# Side-chain recognition between a minibinder and CheW

The target was the chemotaxis protein CheW from Chloroflexia: MSTPALEQLSTAEPRAQIGLIILELAAERYAIPSQLVREVVRFRPWTIVPGAPPTLPGIISQRGMILPIADLRPLLGLPDAELSRTARFVVLQHQEIDMALLAESVVDLAELVEDRFEPPPAALESRRGRFIQGITEFEGSPLALLDMDTITSALREGN

The starting design was a 64-residue minibinder: QEEYLKRLKKYVIPAFRLMFGGKKPNPETFKKFLDSVLKEVNRNVKYKYEKFKEFLKEIKKEQQ

Backbone model:
């Protein structure tokens, strides 16, 4: 009789992987699922929209779309810094919302085992923690997986 | 004309709703938003027009 453990191992599916785009904001690394991303484009100055909140400072047109710029630094309690030539727009769609996510750089593309992400520390009152789905270490540095559901909700609320 | 309205409904209205919280449009706020959309579109049209002019120059040069 083969051992039950060996039979289970021989029939086990590979652990689920998630494709990620890794970006930088304030010298910290954040990830979003690459399946949400349509393209990554070079930064260019956006068109200002008067009265819009700091998290949605303006618009760009891309491939015939009008895309709000999403700046997550205010949501995450991060300092804003002057953007350089490394900056990118990460054009994505989530919950039928199209946006251009501002990144100070795009560092890498990765496929990681989804289970490696652990829940963020129990700092639910922290400004940053409500927007983080999980944390892991990647290539010697912390990597925070963004919770795009809570981020999208906060963008709609003007925070 | 109908294609223009489809693009307006598909891309412009949802952007406004995201940026301004989904409330009934304040006509003044919506007008300012549309001014910004036109400004952004004109920037893009000008760029494409300049590229098209360069293309025409190359065609004329080859025909001479």
């Amino acid at each position: 009789m083969s051992t039950p453990a060996l039979e289970q191992l021989s029939t086990a599916e590979p652990r689920a992987q998630i494709g990620l785009i890794i970006l930088e904001l304030a010298a910290e690394r954040y990830a979003i699922p690459s399946q949400l991303v349509r393209e990554v484009v070079r930064f260019r100055p956006w068109t200002i929209v008067p009265g819009a909140p700091p998290t949605l400072p303006g618009i760009i047109s891309q491939r015939g779309m009008i895309l709000p710029i999403a700046d997550l630094r205010p949501l995450l309690g991060l300092p804003d810094a002057e953007l350089s030539r490394t900056a990118r727009f990460v054009v994505l769609q989530h919950q039928e919302i199209d946006m251009a996510l501002l990144a100070e750089s795009v560092v890498d593309l990765a496929e990681l085992v989804e289970d490696r992400f652990e829940p963020p520390p129990a700092a639910l009152e922290s400004r940053r923690g409500r927007f983080i789905q999980g944390i892991t270490e990647f290539e010697g540095s912390p990597l925070a997986l963004l919770d795009m559901d809570t981020i999208t909700s906060a963008l709609r609320e003007g925070n | 004309q109908e294609e223009y309205l489809k693009r307006l409904k598909k891309y412009v209205i949802p952007a406004f709703r995201l940026m301004f919280g989904g409330k009934k449009p304040n006509p003044e706020t919506f007008k300012k938003f549309l001014d910004s959309v036109l400004k952004e579109v004109n920037r893009n049209v000008k760029y494409k027009y300049e590229k098209f002019k360069e293309f025409l120059k190359e065609i004329k040069k080859e025909q001479q």

The binder's first helix lay along a largely hydrophobic target surface that included Leu56, Ile66, Pro68 and Ile97. Its second helix met the target's Arg44–Val49 loop and Ile59–Ser61 strand.

All structures were computed, and every verdict on binding is a prediction from a modelled interface, not a measurement. Each mutant was compared with the parent sequence, the best design at that point. Mutated residues belong to the binder, and the residues they contact to the target.

## P14S, L18F and M19I

Pro14 had no steady contact. Leu18 sat among Leu56, Pro68, Ile97, Leu155 and Arg156, and Met19 lay against Val49, Leu56, Gly58, Ile59 and Pro68. The predicted consequence for complex formation was a gain, and this mutant became the parent sequence.

Phe18 additionally reached Met99, Ile19 exchanged Gly58 and Ile59 for Ala52, and Ser14 grazed Glu96. Fuller hydrophobic packing may have helped, though no mutation was isolated.

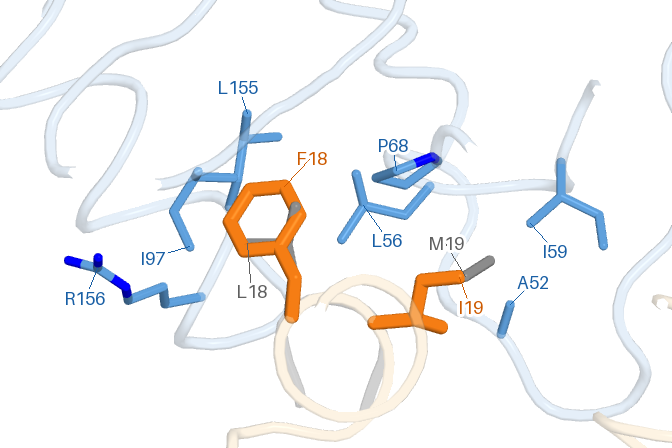
L18F and M19I near target Ala52, Leu56, Pro68 and Ile97, with old side chains gray, new ones orange and target residues blue. Throughout, dashed lines are the polar contacts of just the one model drawn; the text follows the consensus of the predictions, so the two can differ.

## L8A, A15S and V37I

Leu8 touched Ile66, Ala15 touched Pro68, and Val37 rested on Ile59 and Ile66. Carrying these mutations, the binder was predicted to be far weaker.

Ile37 kept its partners and Ser15 hydrogen-bonded to the Ile66 backbone, but both Ala8 and the binder's Val12 lost Ile66. The new bond probably could not repay the lost packing.

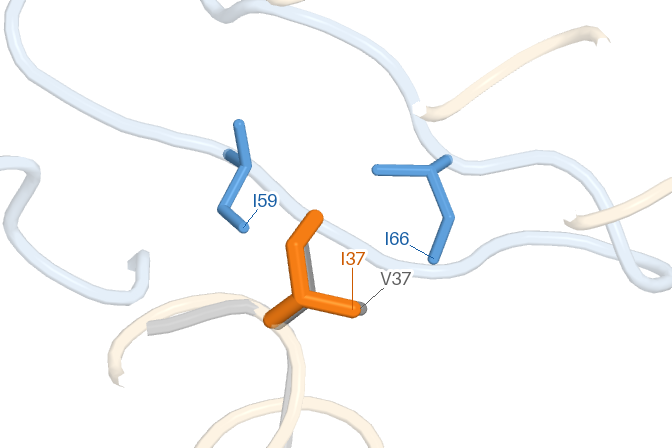
V37I beside target Ile59 and Ile66.

## F18I and S36N

Phe18 occupied the pocket around Leu56, and Ser36 hydrogen-bonded to the Ile48 backbone. Following these mutations, the complex showed impaired binding in the model.

Ile18 retained only Leu56 and Ile97, while Asn36 leaned on Thr47 without the backbone bond. Either loss could have been responsible.

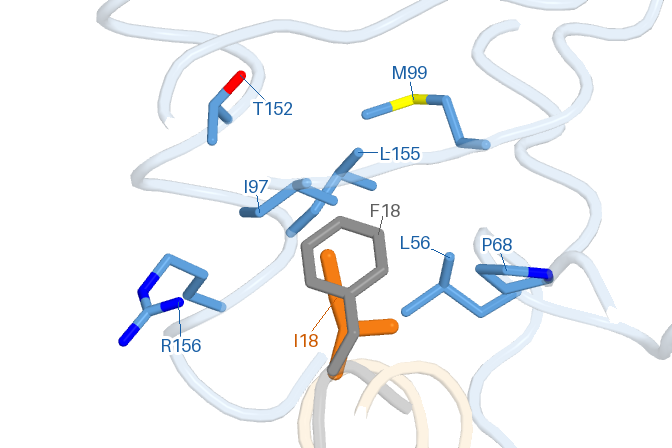
F18I among target Leu56, Pro68, Ile97, Met99 and Leu155.

## Y4L, Y11L and E40Y

Tyr4 grazed Gly64, Tyr11 covered Met65, Ile66 and Asp98, and Glu40 hydrogen-bonded to Thr47 and Ser61. The computed effect on complex formation was a large loss.

No reliable binding arrangement emerged. A bulky ring was unlikely to reproduce the carboxylate's hydrogen bonds at position 40, although the other mutations may have contributed.

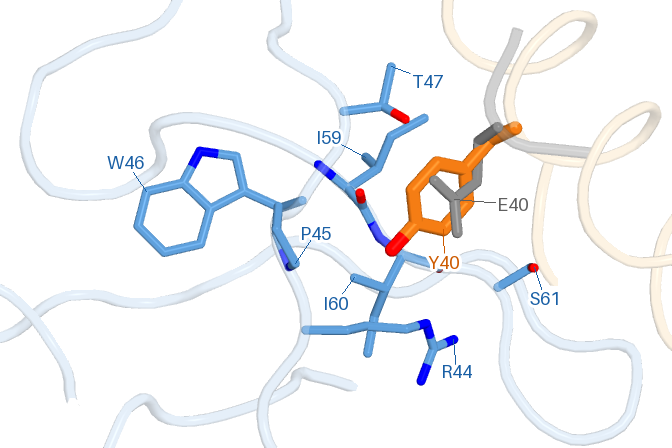
E40Y, laid onto the parent's pose, near target Arg44, Thr47 and Ser61.

## Y11K and R43T

Tyr11 lay over Met65, Ile66 and Asp98, and Arg43 hydrogen-bonded to the Pro45 backbone. With both replaced, predicted binding was about that of the parent sequence, which was kept.

Lys11 held Met65 and formed a salt bridge with Asp98, while Thr43 made no steady contact. Neither original side chain seemed essential, though gains and losses may have cancelled.

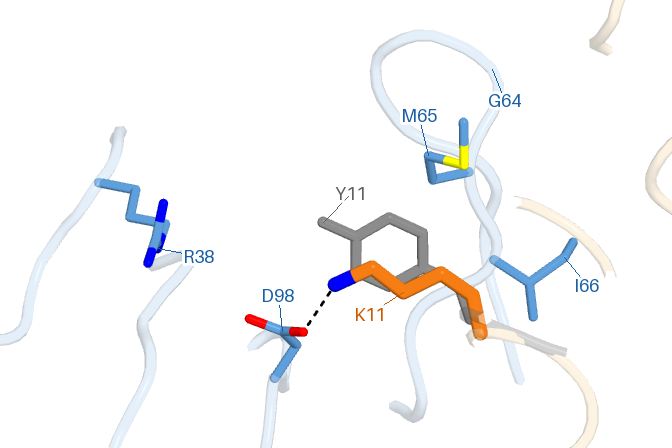
Y11K near target Met65, Ile66 and Asp98.

## L8M, S14L and K39F

Leu8 met Ile66, Ser14 brushed Glu96, and Lys39 rested on Thr47. After these mutations, modelled binding was essentially unchanged, and the parent stayed.

Met8 kept Ile66 and added Gly64, Phe39 still met Thr47, and Leu14 found no steady partner. The added hydrophobic surface apparently found little more to bury.

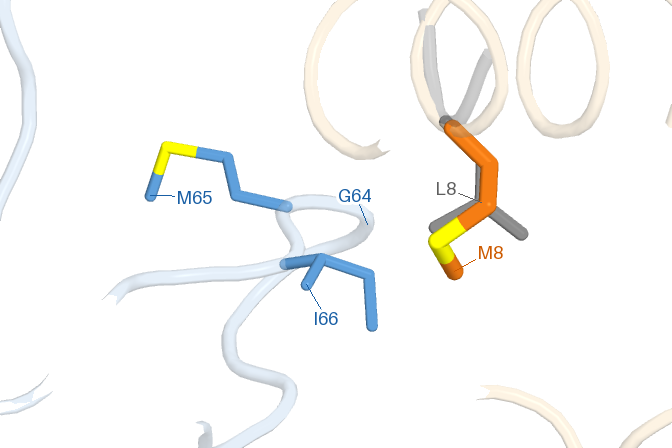
L8M beside target Gly64, Met65 and Ile66.

## F20Y and F33K

Phe20 lay against Val49, Gly51 and Ala52, and Phe33 also touched Val49. The predicted result for the complex was a large loss.

The mutant could not be placed with confidence. Both mutations brought polar groups to a nonpolar loop, where shedding water would probably be costly.

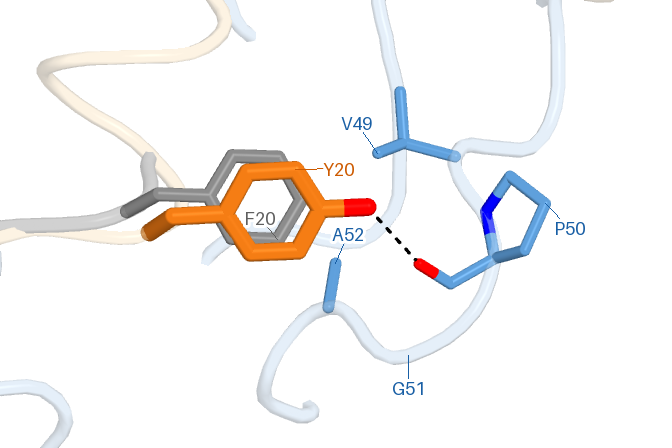
F20Y beside the target's Val49–Ala52 loop.

## Y11L and S36H

Tyr11 covered Met65, Ile66 and Asp98, while Ser36 bonded to the Ile48 backbone. Carrying this pair, the binder was expected to be much weaker.

Its position on the target was uncertain. Histidine may have been too large for serine's place, but Y11L had also appeared in an earlier mutant with a large loss and remained a suspect.

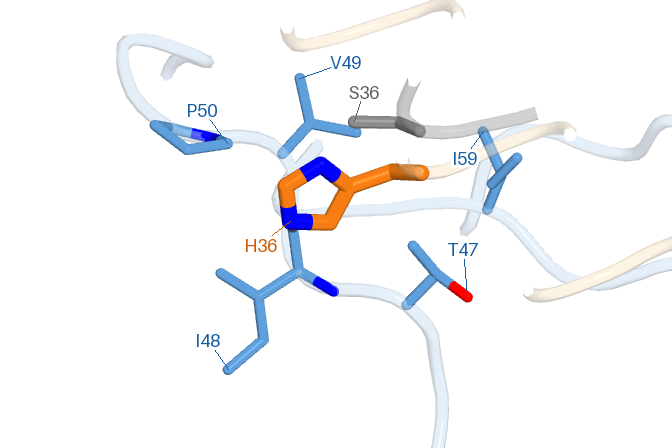
S36H near target Thr47, Ile48 and Val49.

## Y4F, Y11W and I19M

Tyr4 skimmed Gly64, Tyr11 lay on Met65, Ile66 and Asp98, and Ile19 touched Val49, Ala52, Leu56 and Pro68. Following these mutations, computed binding was impaired.

Phe4 had no steady partner, and Trp11 kept tyrosine's contacts. Met19 regained Gly58 and Ile59 but lost Ala52, and the binder's Val12 left Ile66. Isoleucine may have fitted better at 19, or tryptophan may have shifted the helix.

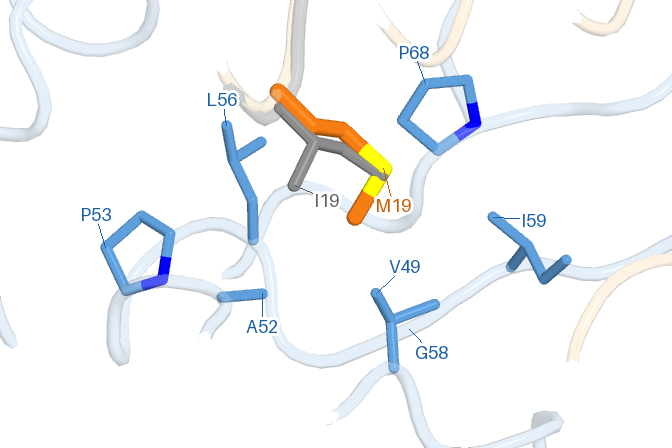
I19M among target Val49, Ala52, Leu56, Ile59 and Pro68.

## F18M, K39L and E40S

Phe18 filled its pocket, Lys39 touched Thr47, and Glu40 bonded to Thr47 and Ser61. The modelled consequence was a loss of affinity.

Met18 preserved the pocket contacts, while Leu39 only grazed Thr47. Ser40 kept a bond to the Ser61 backbone but lost those to the Thr47 and Ser61 side chains, a plausible source of the decline.

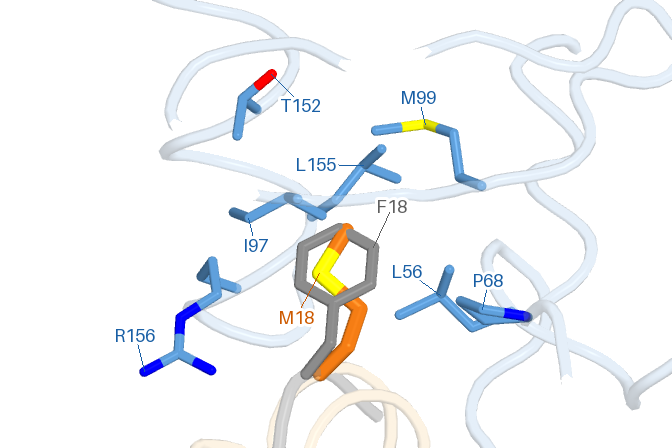
F18M among target Leu56, Pro68, Ile97, Met99 and Leu155.

## F18R, I19V and S36M

Phe18 and Ile19 shared Leu56 and Pro68, and Ser36 bonded to Ile48. With these mutations, the binder was predicted to be far weaker.

No dependable complex was obtained. Arginine would have put a charge into a hydrophobic pocket, valine offered less packing, and methionine lacked serine's hydroxyl, so all were plausible causes.

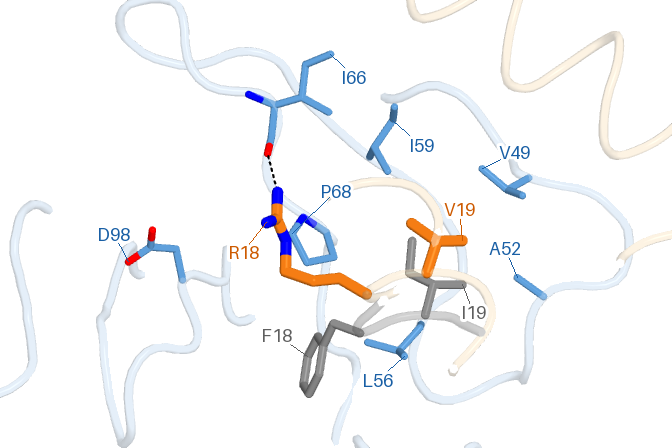
F18R and I19V near target Val49, Ala52, Leu56 and Pro68.

## L8F, Y11K and F18L

Leu8 touched Ile66, Tyr11 spanned Met65, Ile66 and Asp98, and Phe18 reached across its pocket to Met99. Following these mutations, predicted binding was about the same, and the parent was retained.

Phe8 met Met65 and Ile66, Lys11 again paired with Asp98, and Leu18 gave up only Met99. Leucine appeared serviceable in the pocket, unless its companions masked a cost.

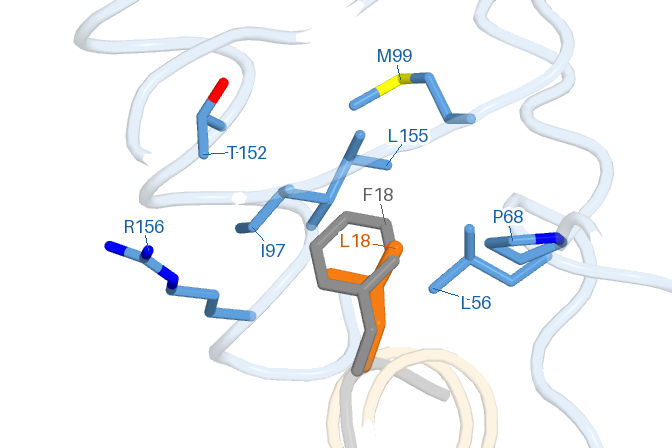
F18L among target Leu56, Pro68, Ile97, Met99 and Leu155.

## L8N, Y11R and F20H

Leu8 and Tyr11 shared Ile66, and Phe20 lay along Val49, Gly51 and Ala52. The computed effect on complex formation was a loss.

Asn8 merely brushed Gly64, Arg11 kept only Met65, and His20 grazed Val49 and Pro50. These more polar side chains probably left nonpolar target surface poorly covered.

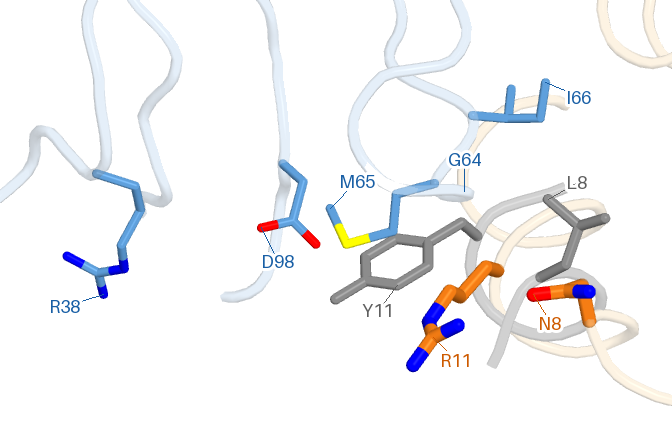
Y11R and L8N near target Gly64, Met65, Ile66 and Asp98.

## S14A and E40D

Ser14 lightly touched Glu96, and Glu40 bonded to Thr47 and Ser61. Carrying these mutations, the binder was expected to be weaker.

Ala14 had no steady contact. Asp40 kept the hydrogen bonds and formed a salt bridge with Arg44, while the binder's Val37 lost Ile59. The shorter acid may have pulled the helix out of position, but the contacts gave no clear explanation.

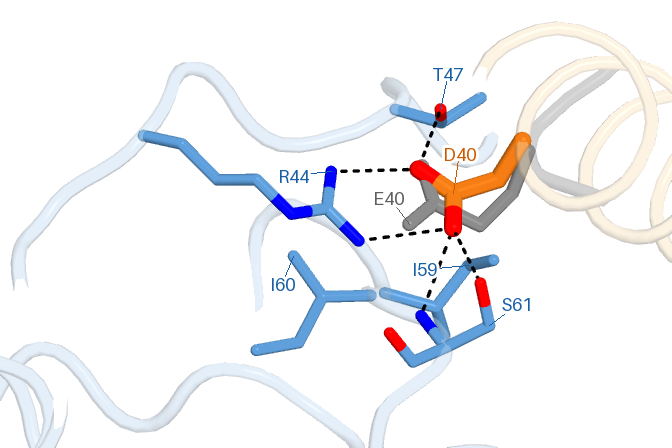
E40D near target Arg44, Thr47, Ile59 and Ser61.

## A15F and R43K

Ala15 sat against Pro68, and Arg43 bonded to the Pro45 backbone. After these mutations, modelled binding was severely impaired.

No trustworthy pose was found. Since threonine had been tolerated at 43, the likelier cause was a phenyl ring forced into the space of a methyl group at 15.

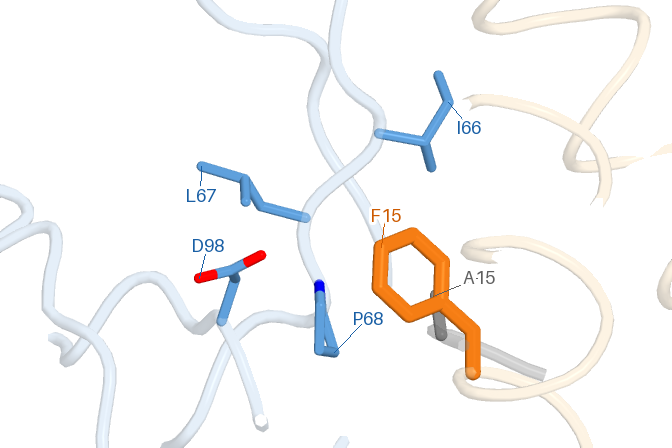
A15F beside target Ile66, Leu67 and Pro68.

## L8F and Y11S

Leu8 touched Ile66, and Tyr11 covered Met65, Ile66 and Asp98. The predicted consequence was a gain, and this mutant became the parent sequence.

Phe8 stayed on Ile66. Ser11 gave up Asp98 but still met Met65 and Ile66, adding a hydrogen bond to the Ile66 backbone. The binder's Arg43 also bonded to Thr47. A small hydroxyl side chain may have let the helix settle against the strand, though its share could not be separated from that of Phe8.

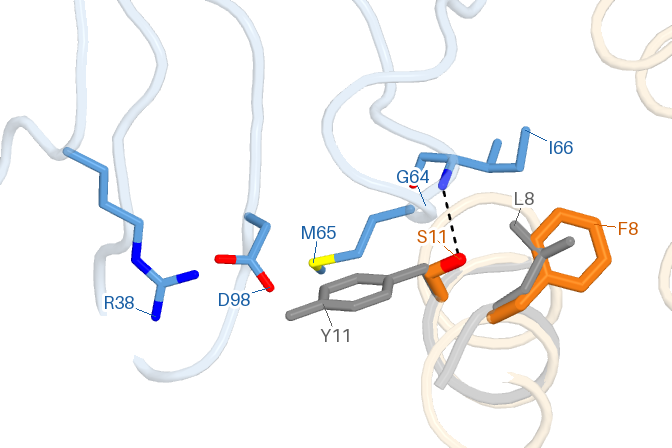
Y11S and L8F near target Gly64, Met65, Ile66 and Asp98.

## F33E, R43E and Y49F

Phe33 touched Val49, Arg43 bonded to Pro45 and Thr47, and the binder's Tyr49, in its third helix, grazed Ser61 and Gly64. With these mutations, predicted affinity fell far below that of the new parent.

Glu33 moved to Pro50, Glu43 and Phe49 lacked steady contacts, and the binder's Ser36 lost its bond to Ile48. A charge beside the nonpolar loop may have unsettled the neighbouring contacts.

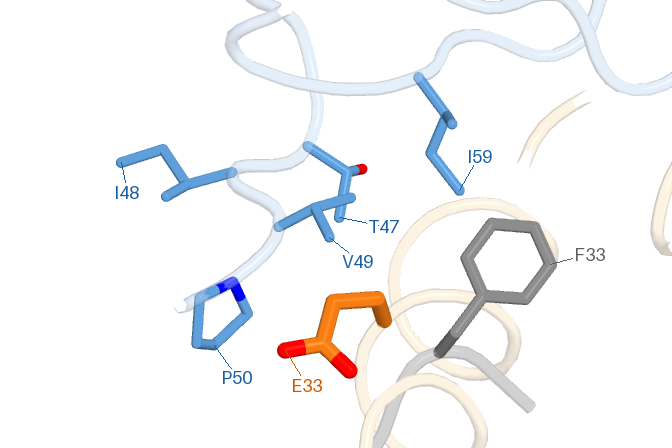
F33E near target Ile48, Val49 and Pro50, with the parent laid onto the mutant's pose.

## F8W, S11Y and F18D

Phe8 rested on Ile66, Ser11 bonded to that residue's backbone, and Phe18 filled the pocket. Following these mutations, computed binding was greatly impaired.

Trp8 kept Ile66, but Tyr11 lacked the backbone bond, Asp18 touched only Ile97, and the binder's Ala15 left Pro68. A carboxylate in the hydrophobic pocket was probably the main liability.

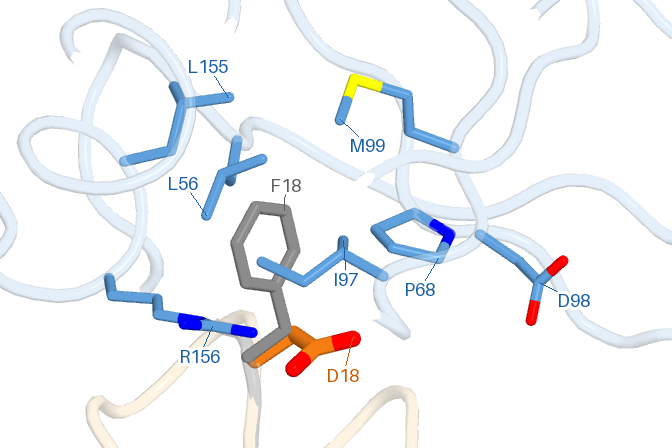
F18D among target Leu56, Pro68, Ile97, Met99 and Leu155.

## The resulting design

The best design carried L8F, Y11S, P14S, L18F and M19I. It had a confidently modelled interface and was predicted to bind far better than the starting design.

Its sequence was: QEEYLKRFKKSVISAFRFIFGGKKPNPETFKKFLDSVLKEVNRNVKYKYEKFKEFLKEIKKEQQ

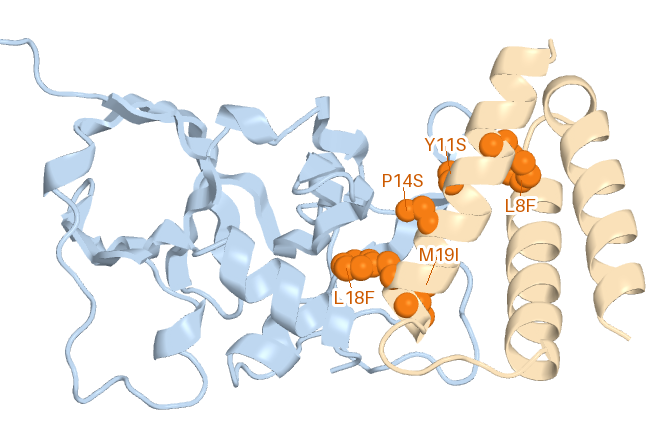
The final complex, with the target pale blue, the binder pale orange and the side chains that differ from the start as orange spheres.

## What CheW asked of a binder

The predictions favored a hydrophobic core on the first helix: phenylalanine, or perhaps leucine, at 18 in the pocket of the target's Leu56, Ile97 and Met99, isoleucine at 19, and small alanine at 15 against Pro68. Along the target's Ile66, they favored a sizeable nonpolar residue at 8 and a backbone-bonding serine at 11, with Val12 and Val37 completing the packing. Phenylalanines at 20 and 33 covered the target's Val49 loop.

On the second helix, the favored polar anchors were Ser36, bonded to the target's Ile48 backbone, and Glu40, bonded to Thr47 and Ser61. Positions 14, 39 and 43 appeared more permissive.

Mutants were predicted to bind less well when they carried charge at 18 or 33, more polar rings at 20, bulk at 15 or 36, small or polar residues at 8, or any tested replacement of Glu40. Because mutations always came in groups, these preferences remained inferences about the individual positions.